Designing a small protein against the surface of MsrA

A binder for bacterial peptide methionine sulfoxide reductase, MsrA, has to cover a chemically mixed surface. At this site, acidic and basic side chains lie among aromatic rings, small polar groups and patches of hydrocarbon, much of it on loops. Covering a polar group takes away its water, so the binder must offer a partner in return while still fitting the nonpolar parts.

Every structure and binding effect described here is computed, and none is measured.

The target sequence is: MSSKTTLPTAQTALPGRSTPLPTDEVHFVSGRPLKGPHPEGFQTAIFGMGCFWGVERKFWSVPGVWVTSVGYSGGITPNPTYEETCTGLTGQTEVVQVVFNPDEISYAELLKTFWEGHDPTQGMRQGNDIGSTYRSAIYYLDEDQRQQAEASRDAYQAALTAAGRGTITTEITQAGPYYFAEGYHQGYLAKNPNGYCGIGGTGVVCPIGVGVDA

The starting binder, 69 residues long, is: NVADLSFEELERRAAMIMRRMFLYRRYNHSNGGSGSSSSSSDAAADFTEEENEIFRRYYRYKRELEERQ

Predicted complex (target, then binder):
Amino acid sequence: MSSKTTLPTAQTALPGRSTPLPTDEVHFVSGRPLKGPHPEGFQTAIFGMGCFWGVERKFWSVPGVWVTSVGYSGGITPNPTYEETCTGLTGQTEVVQVVFNPDEISYAELLKTFWEGHDPTQGMRQGNDIGSTYRSAIYYLDEDQRQQAEASRDAYQAALTAAGRGTITTEITQAGPYYFAEGYHQGYLAKNPNGYCGIGGTGVVCPIGVGVDA
Amino acid sequence: NVADLSFEELERRAAMIMRRMFLYRRYNHSNGGSGSSSSSSDAAADFTEEENEIFRRYYRYKRELEERQ
């Protein structure tokens, strides 16, 4: 029925392009390179939680997070523009990419921020942002992340159910390509203090965070 | 007929459709996002199949132009 709330097929998706979009060299808040090189041993997590402006802000000042970026992942169209993703014809999710020091913060702790930072029960939307691009998603990069993501989903579902909330609709799949969004999207709410992105959680505490205060 | 539209007509229509979508989002965010949410409000955020075909043709044409550059 609607292209914004259903994923396109390979035949109906926009063509995109082979060349990456220009983006910022360094993050506006941290000053750290978006594309690296990153310190040895640092890991990467990829999350969709709705409009990535507010999502990125939730992570960039968390101790142990090295650098964030916003981009597109989980879909079909390569190197899409923001305008293209707004059509709903790319299959892409707006995502945050989080590079982190596993000696300072665990993937499980990032998952706590993920689950508590948005409503993961809304299907193809987040709040008033309707469309598949705003879907809740965890794109895992290895088997350890998959196991933790799925365990955390099961634990958080139990907590949501106990609180009378709905069923988690989060897409948990192996990460495909990550495409950096245009430079003006990077660190958007720091560059634009009067900007708005009203991403909020359910109020339900995630029980799985290690070393993270509720 | 969408198949007969020139690139300039496709571009103009795609821009109009996107502007409608962004104005709708701005309105809903200005109203706090709570209160009466109706099915008409959600339907207005959606695109019709004709509008999707406009997007597909427009962006395919843009890619073809980029490849000629």
């Amino acid at each position: 029925m609607s292209s914004k709330t259903t994923l396109p097929t390979a035949q109906t998706a926009l063509p995109g392009r082979s060349t990456p979009l220009p983006t910022d060299e360094v993050h506006f808040v941290s000053g750290r390179p978006l594309k690296g090189p990153h310190p040895e041993g640092f890991q990467t997590a990829i999350f969709g939680m709705g409009c990535f402006w507010g999502v990125e802000r939730k992570f960039w000042s968390v101790p142990g997070v090295w650098v964030t970026s916003v981009g597109y992942s989980g879909g079909i169209t390569p190197n899409p523009t923001y305008e293209e993703t707004c059509t709903g014809l790319t299959g892409q999710t707006e995502v945050v990419q989080v590079v982190f020091n596993p000696d300072e913060i665990s993937y499980a702790e990032l998952l706590k921020t993920f689950w508590e930072g948005h409503d993961p029960t809304q299907g193809m939307r987040q709040g008033n942002d309707i469309g598949s691009t705003y879907r809740s998603a965890i794109y895992y990069l290895d088997e350890d992340q998959r196991q933790q993501a799925e365990a955390s989903r099961d634990a958080y579902q139990a907590a949501l159910t106990a609180a009378g909330r709905g069923t988690i609709t989060t897409e948990i799949t192996q990460a495909g390509p990550y495409y950096f969004a245009e430079g003006y999207h990077q660190g958007y709410l720091a560059k634009n203090p009067n900007g708005y992105c009203g991403i909020g959680g359910t109020g339900v505490v995630c029980p799985i965070g290690v070393g993270v205060d509720a | 007929n969408v198949a007969d539209l020139s690139f300039e007509e496709l571009e103009r229509r795609a821009a109009m459709i996107m502007r409608r979508m962004f104005l709708y989002r701005r309105y809903n965010h200005s109203n706090g996002g709570s209160g009466s949410s109706s099915s008409s409000s959600d339907a207005a955020a959606d695109f019709t199949e004709e509008e999707n075909e406009i997007f597909r043709r427009y962006y395919r044409y843009k890619r073809e132009l980029e490849e000629r550059q």

The binder has three helices, with loops between them. Each design below makes one edit to the reference, meaning the best design so far, and is compared with it. The starting binder is the first reference.

What does Gly33Ala do in the loop after the binder's first helix? The design ranks level with the reference and is set aside. Gly33 only grazes the target's Asn128, and alanine has no lasting contact with the target. Adding a methyl group also restricts the backbone, but this loop appears to accept that without gain or cost.

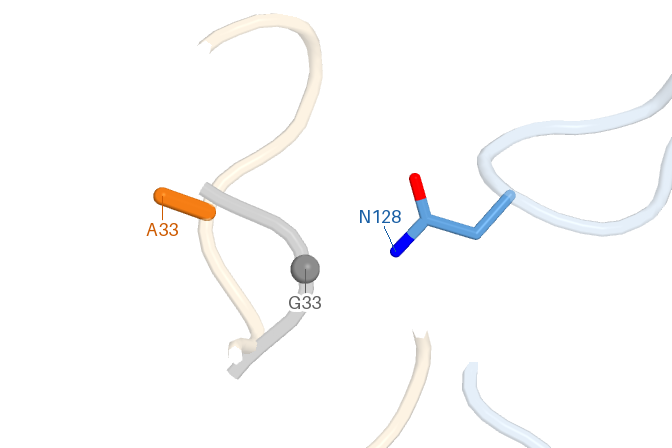
Gly33Ala near the target's Asn128, with the old residue in gray, the new one in orange and target residues in blue. Each close-up shows one of several predicted models, with close polar atoms joined by dashes; the text goes by what most predictions agree on, which may be fewer bonds.

How does Asn52Asp, in the third helix, fare? The modelled interaction gets much weaker, and the edit is dropped. Asn52 hydrogen-bonds to the target's Ser3 and rests against its Leu89, whereas the aspartate design cannot be placed reliably on the target. The two side chains are nearly the same shape, which points to chemistry as the cause. Aspartate loses the amide's hydrogen bond donor and brings a negative charge, which may be costly beside a leucine.

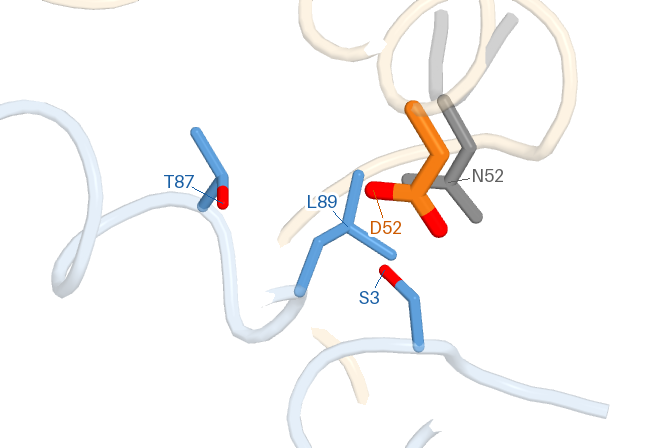
Asn52Asp laid onto the earlier pose, with the target's Ser3, Thr87 and Leu89.

What follows from Asn1Ser at the very start of the binder? The ranking is essentially unchanged, so the reference stays. Neither residue keeps up a contact with the target. Exchanging one small polar side chain for another at a chain end leaves the interface little to respond to.

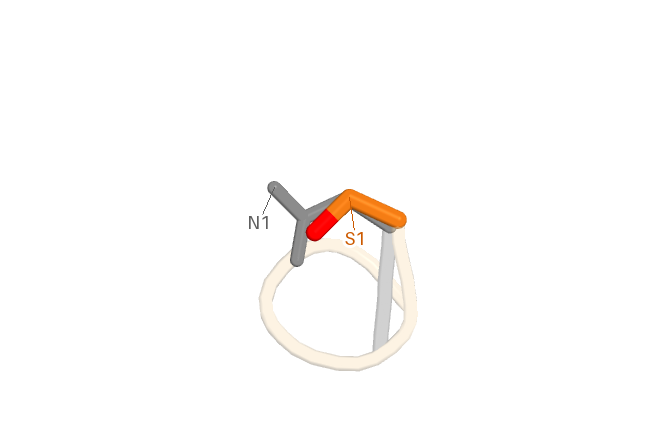
Asn1Ser, with no target residue close enough to be drawn.

What happens with Glu66Phe, near the end of the third helix? This design ranks far lower and is discarded. Glu66 forms a salt bridge with the target's Arg17, and with phenylalanine the model finds no convincing bound arrangement. Removing the acid rules out that pairing and puts a large nonpolar ring in a polar setting. This edit alone cannot tell those effects apart.

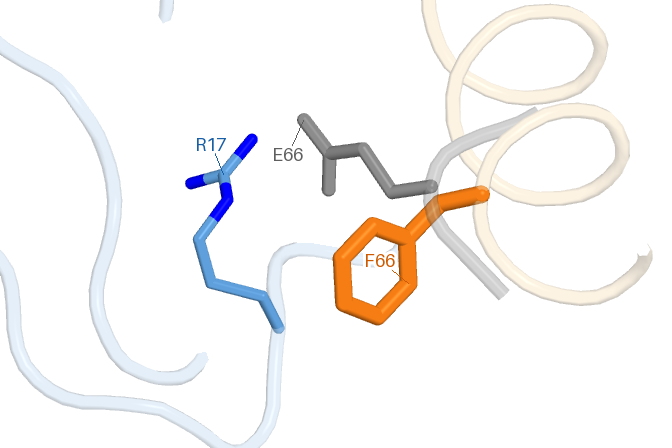
Glu66Phe superimposed on the earlier pose, beside the target's Arg17.

Where does Tyr59Asp, in the middle of the same helix, leave the binder? Its predicted interaction is far weaker, and tyrosine stays. The ring of Tyr59 lies against the target's Leu14 and Glu84, while the edited binder has no dependable pose. Aspartate is too short to replace that broad surface, and it would bring a negative charge toward the target's Glu83 and Glu84. Lost packing and repulsion are both plausible causes.

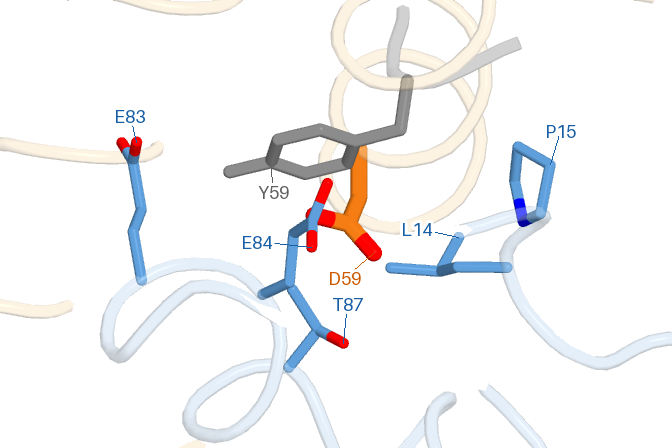
Tyr59Asp placed on the earlier pose, with the target's Leu14, Pro15, Glu83, Glu84 and Thr87.

What about Glu66Met, a second substitution at position 66? It ranks far below the reference and is not kept. Again the acid that pairs with the target's Arg17 is gone, and again the binder's placement is uncertain. Methionine is flexible and closer to glutamate in shape, so the bulk of a ring cannot be the whole explanation. Both edits suggest that the acidic group itself matters.

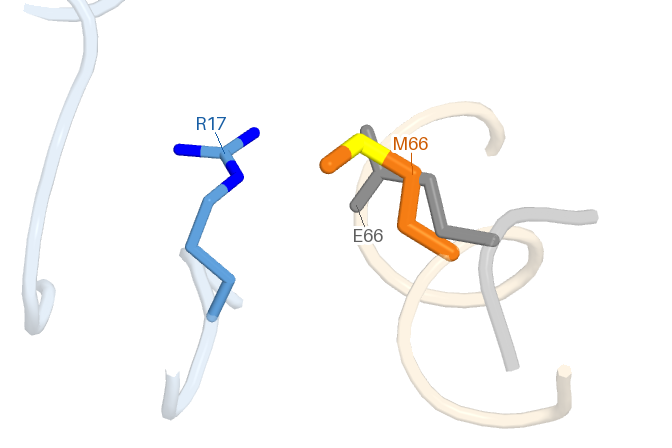
Glu66Met overlaid on the earlier pose, next to the target's Arg17.

What is the effect of Arg56Ile, also in the third helix? The modelled interaction gets stronger, and this design becomes the reference. Arg56 lies against the target's Thr12. Isoleucine keeps that contact and also reaches the target's Leu89, so a compact hydrocarbon seems to suit this patch better than a long, charged side chain.

The binder's neighboring residues adjust as well. Arg60 now hydrogen-bonds to the backbone of the target's Gln11 and leans on its Pro15, while Asn52 loses its packing against Leu89. The gain may come from this rearrangement as well as from the isoleucine itself.

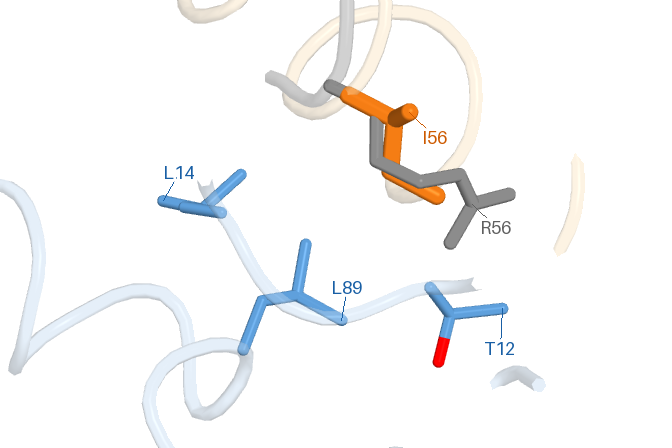
Arg56Ile with the target's Thr12, Leu14 and Leu89.

How does Asn52Ile, one helical turn away, compare? It ranks lower, so asparagine remains. In the current reference, Asn52 only brushes the target's Met1, Ser2, Ser3, Thr87 and Leu89. Isoleucine settles against Ser2 and Leu89, so the contacts alone do not explain the decline. Taken with the aspartate result, it suggests that this position prefers a side chain that is polar but uncharged.

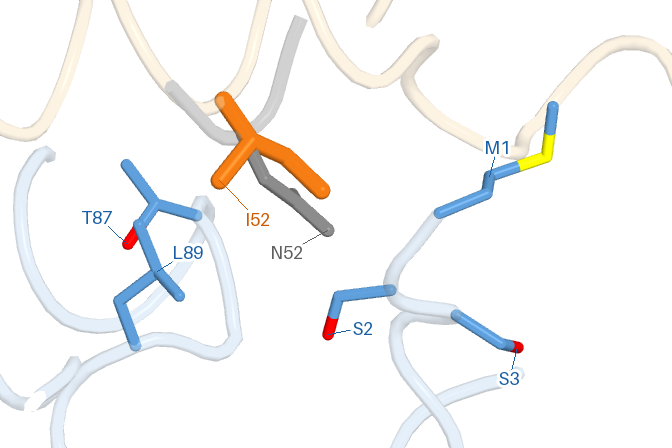
Asn52Ile among the target's Met1, Ser2, Ser3, Thr87 and Leu89.

What comes of Asp46Glu, in the loop before the third helix? The predicted interaction stays about the same, and the edit is not carried forward. Asp46 sits against the target's Ser2 and hydrogen-bonds to the backbone of its Lys4. Glutamate, with the same charge on a longer chain, gives these up and merely skims the target's Thr5. Elsewhere, the binder's Gly33 gains a backbone hydrogen bond to the target's Asn128. The changes may offset each other, or neither may count for much.

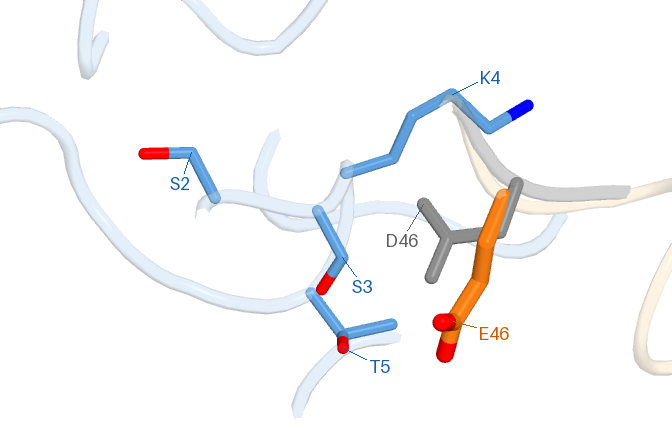
Asp46Glu beside the target's Ser2, Ser3, Lys4 and Thr5.

What does Thr48Gln do in that same loop? The modelled interaction gets weaker, and threonine is retained. Thr48 makes only glancing contact with the target's Met1, and glutamine holds no contact at all. Farther along, the binder's Arg63 loses a hydrogen bond to the backbone of the target's Gly16. Threonine often caps the start of a helix, so the edit may disturb how the third helix sits, although the contacts do not establish this.

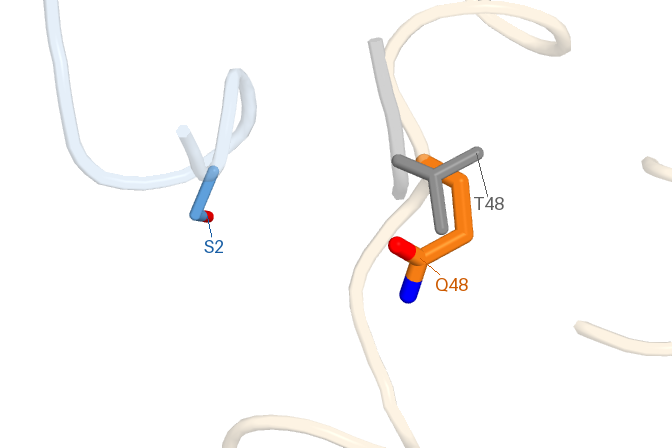
Thr48Gln near the target's Ser2.

How does the binder respond to Phe47Trp, at the adjacent loop position? The design falls far down the ranking and is rejected. Phe47 nestles against the target's Lys4 and Thr87, but the tryptophan version yields no trustworthy complex. Both residues are aromatic, so size and shape are the likely problem. The larger double ring may not fit the space that phenylalanine fills.

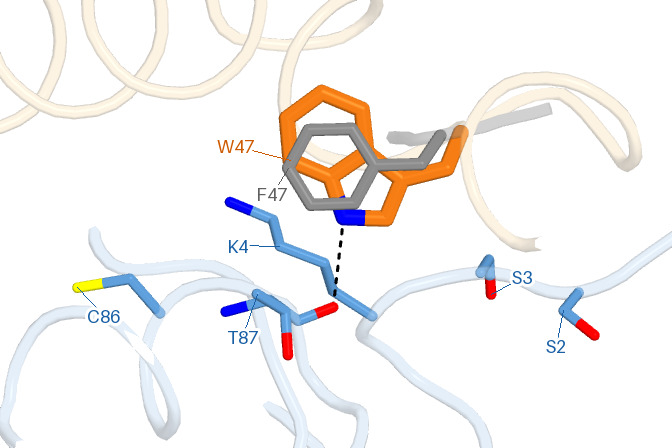
Phe47Trp set onto the earlier pose, with the target's Ser2, Ser3, Lys4, Cys86 and Thr87.

What is the result of Arg63Gln, late in the third helix? The computed interaction weakens sharply, so arginine stays. Arg63 hydrogen-bonds to the backbone of the target's Pro15 and Gly16 and also lies against the proline. With glutamine, the binder's position on the target becomes unclear. Arginine's long reach and flat, donor-rich tip suit exposed backbone carbonyls, and a shorter, neutral amide probably cannot serve them in the same way.

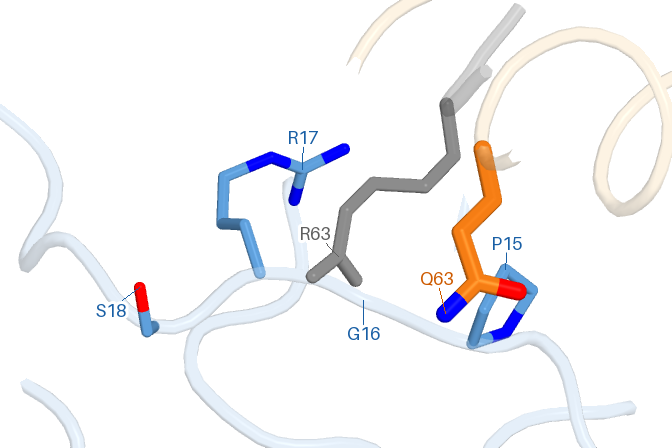
Arg63Gln laid over the earlier pose, with the target's Pro15, Gly16, Arg17 and Ser18.

What happens when Glu66Lys reverses the charge at position 66? The design ranks much lower and is set aside. It has no reliable pose, and repulsion between lysine and the target's Arg17 could contribute. However, Glu66 has no persistent target contact in the current reference, so a broken salt bridge does not explain this result. All three replacements remove a negative charge, which may help through longer-range attraction or by stabilizing the binder's own helix.

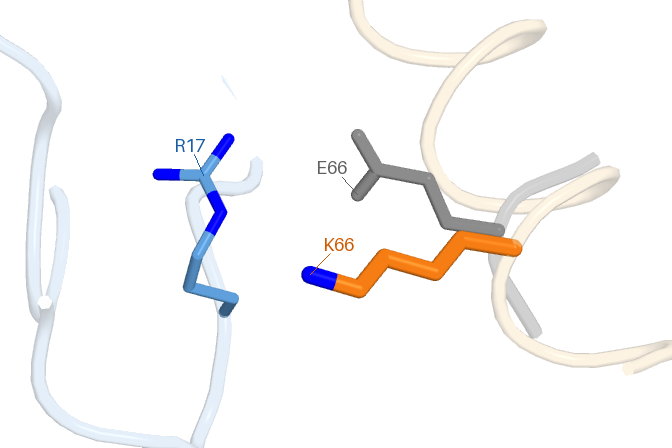
Glu66Lys superimposed on the earlier pose, near the target's Arg17.

What does His29Arg bring to the end of the first helix? The modelled interaction gets much stronger, and the design takes over as the reference, carrying Ile56 with it. His29 hydrogen-bonds to the target's Asp129. Arginine forms a salt bridge with that aspartate and also packs against the target's Tyr196.

Histidine is mostly uncharged at neutral pH, whereas arginine offers a dependable positive charge and a long surface to lay against a ring. That combination probably suits an acid with an aromatic neighbor. The binder's Arg25 loses its own salt bridge to Asp129, so the benefit may lie in a better-placed pairing along with the tyrosine contact.

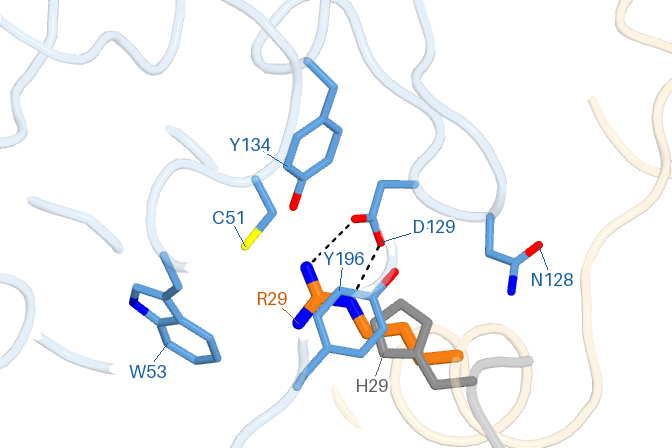
His29Arg with the target's Cys51, Trp53, Asn128, Asp129, Tyr134 and Tyr196.

How does Asp42Leu, in the second helix, turn out? It ranks about the same, and the reference is kept. Asp42 forms a salt bridge with the target's Arg125, while leucine finds no regular partner. The binder also loses the packing of Met18 against the target's Glu83 and the hydrogen bond from Tyr59 to that residue. These contacts appear dispensable. Salt bridges exposed to water often contribute little, which may be the case here.

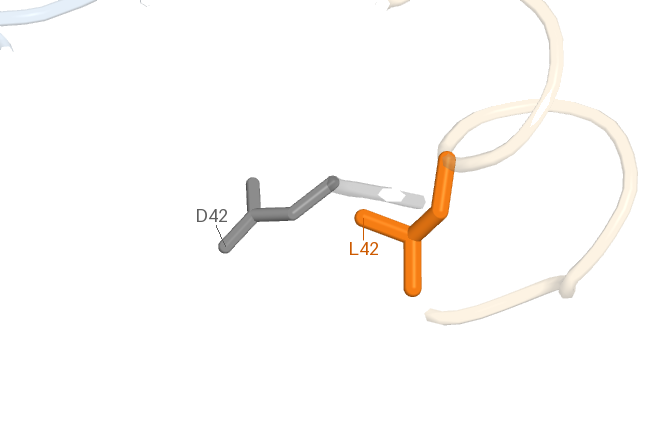
Asp42Leu with the old binder laid onto the new pose and no target residue close enough to be drawn.

What does Phe47Ala do in the loop before the third helix? The predicted interaction is much weaker, and phenylalanine is kept. Alanine gives up the ring's packing against the target's Lys4 and Thr87 and only just reaches its Ser3.

The effects spread through the binder. Met21 shifts from the target's Cys86 to its Lys4, and Asp46 gains packing and a hydrogen bond with its Ser2. Asn28 loses a backbone hydrogen bond to the target's Asn128, and Arg29 comes away from its Tyr196. Since tryptophan also fares badly, position 47 seems to need a ring of a particular size, perhaps to hold the wider interface in place.

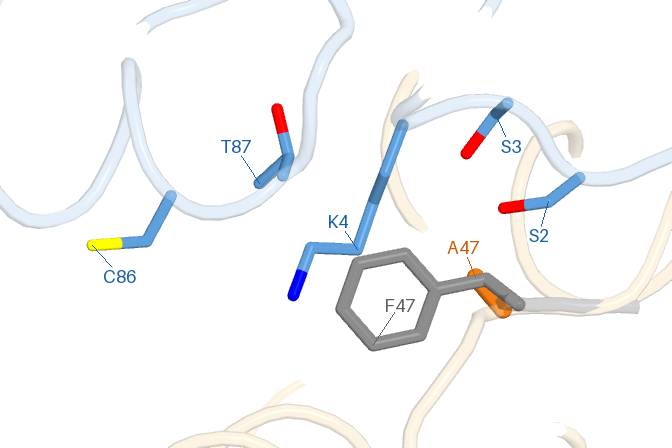
Phe47Ala with the target's Ser2, Ser3, Lys4, Cys86 and Thr87.

The best design overall combines Arg56Ile and His29Arg. It ranks far higher than the starting binder, and its interface is predicted with confidence.

Its sequence is: NVADLSFEELERRAAMIMRRMFLYRRYNRSNGGSGSSSSSSDAAADFTEEENEIFIRYYRYKRELEERQ

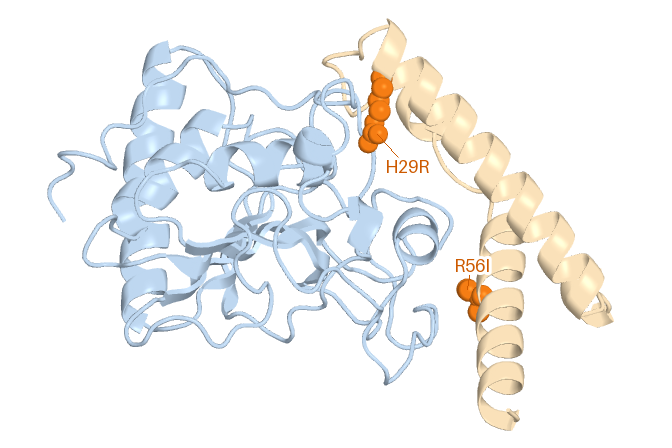
The whole final complex, with the target in pale blue, the binder in pale orange and the side chains that differ from the start as orange spheres.

Against this target, the predictions favor arginine at binder position 29, pairing with the target's Asp129 and lying against its Tyr196. Along the same helix, the binder's Arg25 hydrogen-bonds to the target's Tyr82 and Tyr134, and Met21 and Phe22 cover its Cys86, though no edit tests these three directly. In the loop, position 47 does best with phenylalanine against the target's Lys4 and Thr87, and threonine is preferred to glutamine at 48.

On the third helix, the predictions favor a neutral amide at 52, a compact hydrocarbon at 56 by the target's Thr12, tyrosine at 59 over its Leu14 and Glu84, and arginine at 63 for the backbone around its Pro15. Glutamate is favored at 66 even without a steady contact. Positions 1, 33, 42 and 46 tolerate the substitutions tried. The changes to avoid, by these predictions, are enlarging or removing the ring at 47, placing an acid at 52 or 59, making 52 hydrophobic, shortening Arg63 to glutamine and taking the negative charge from 66.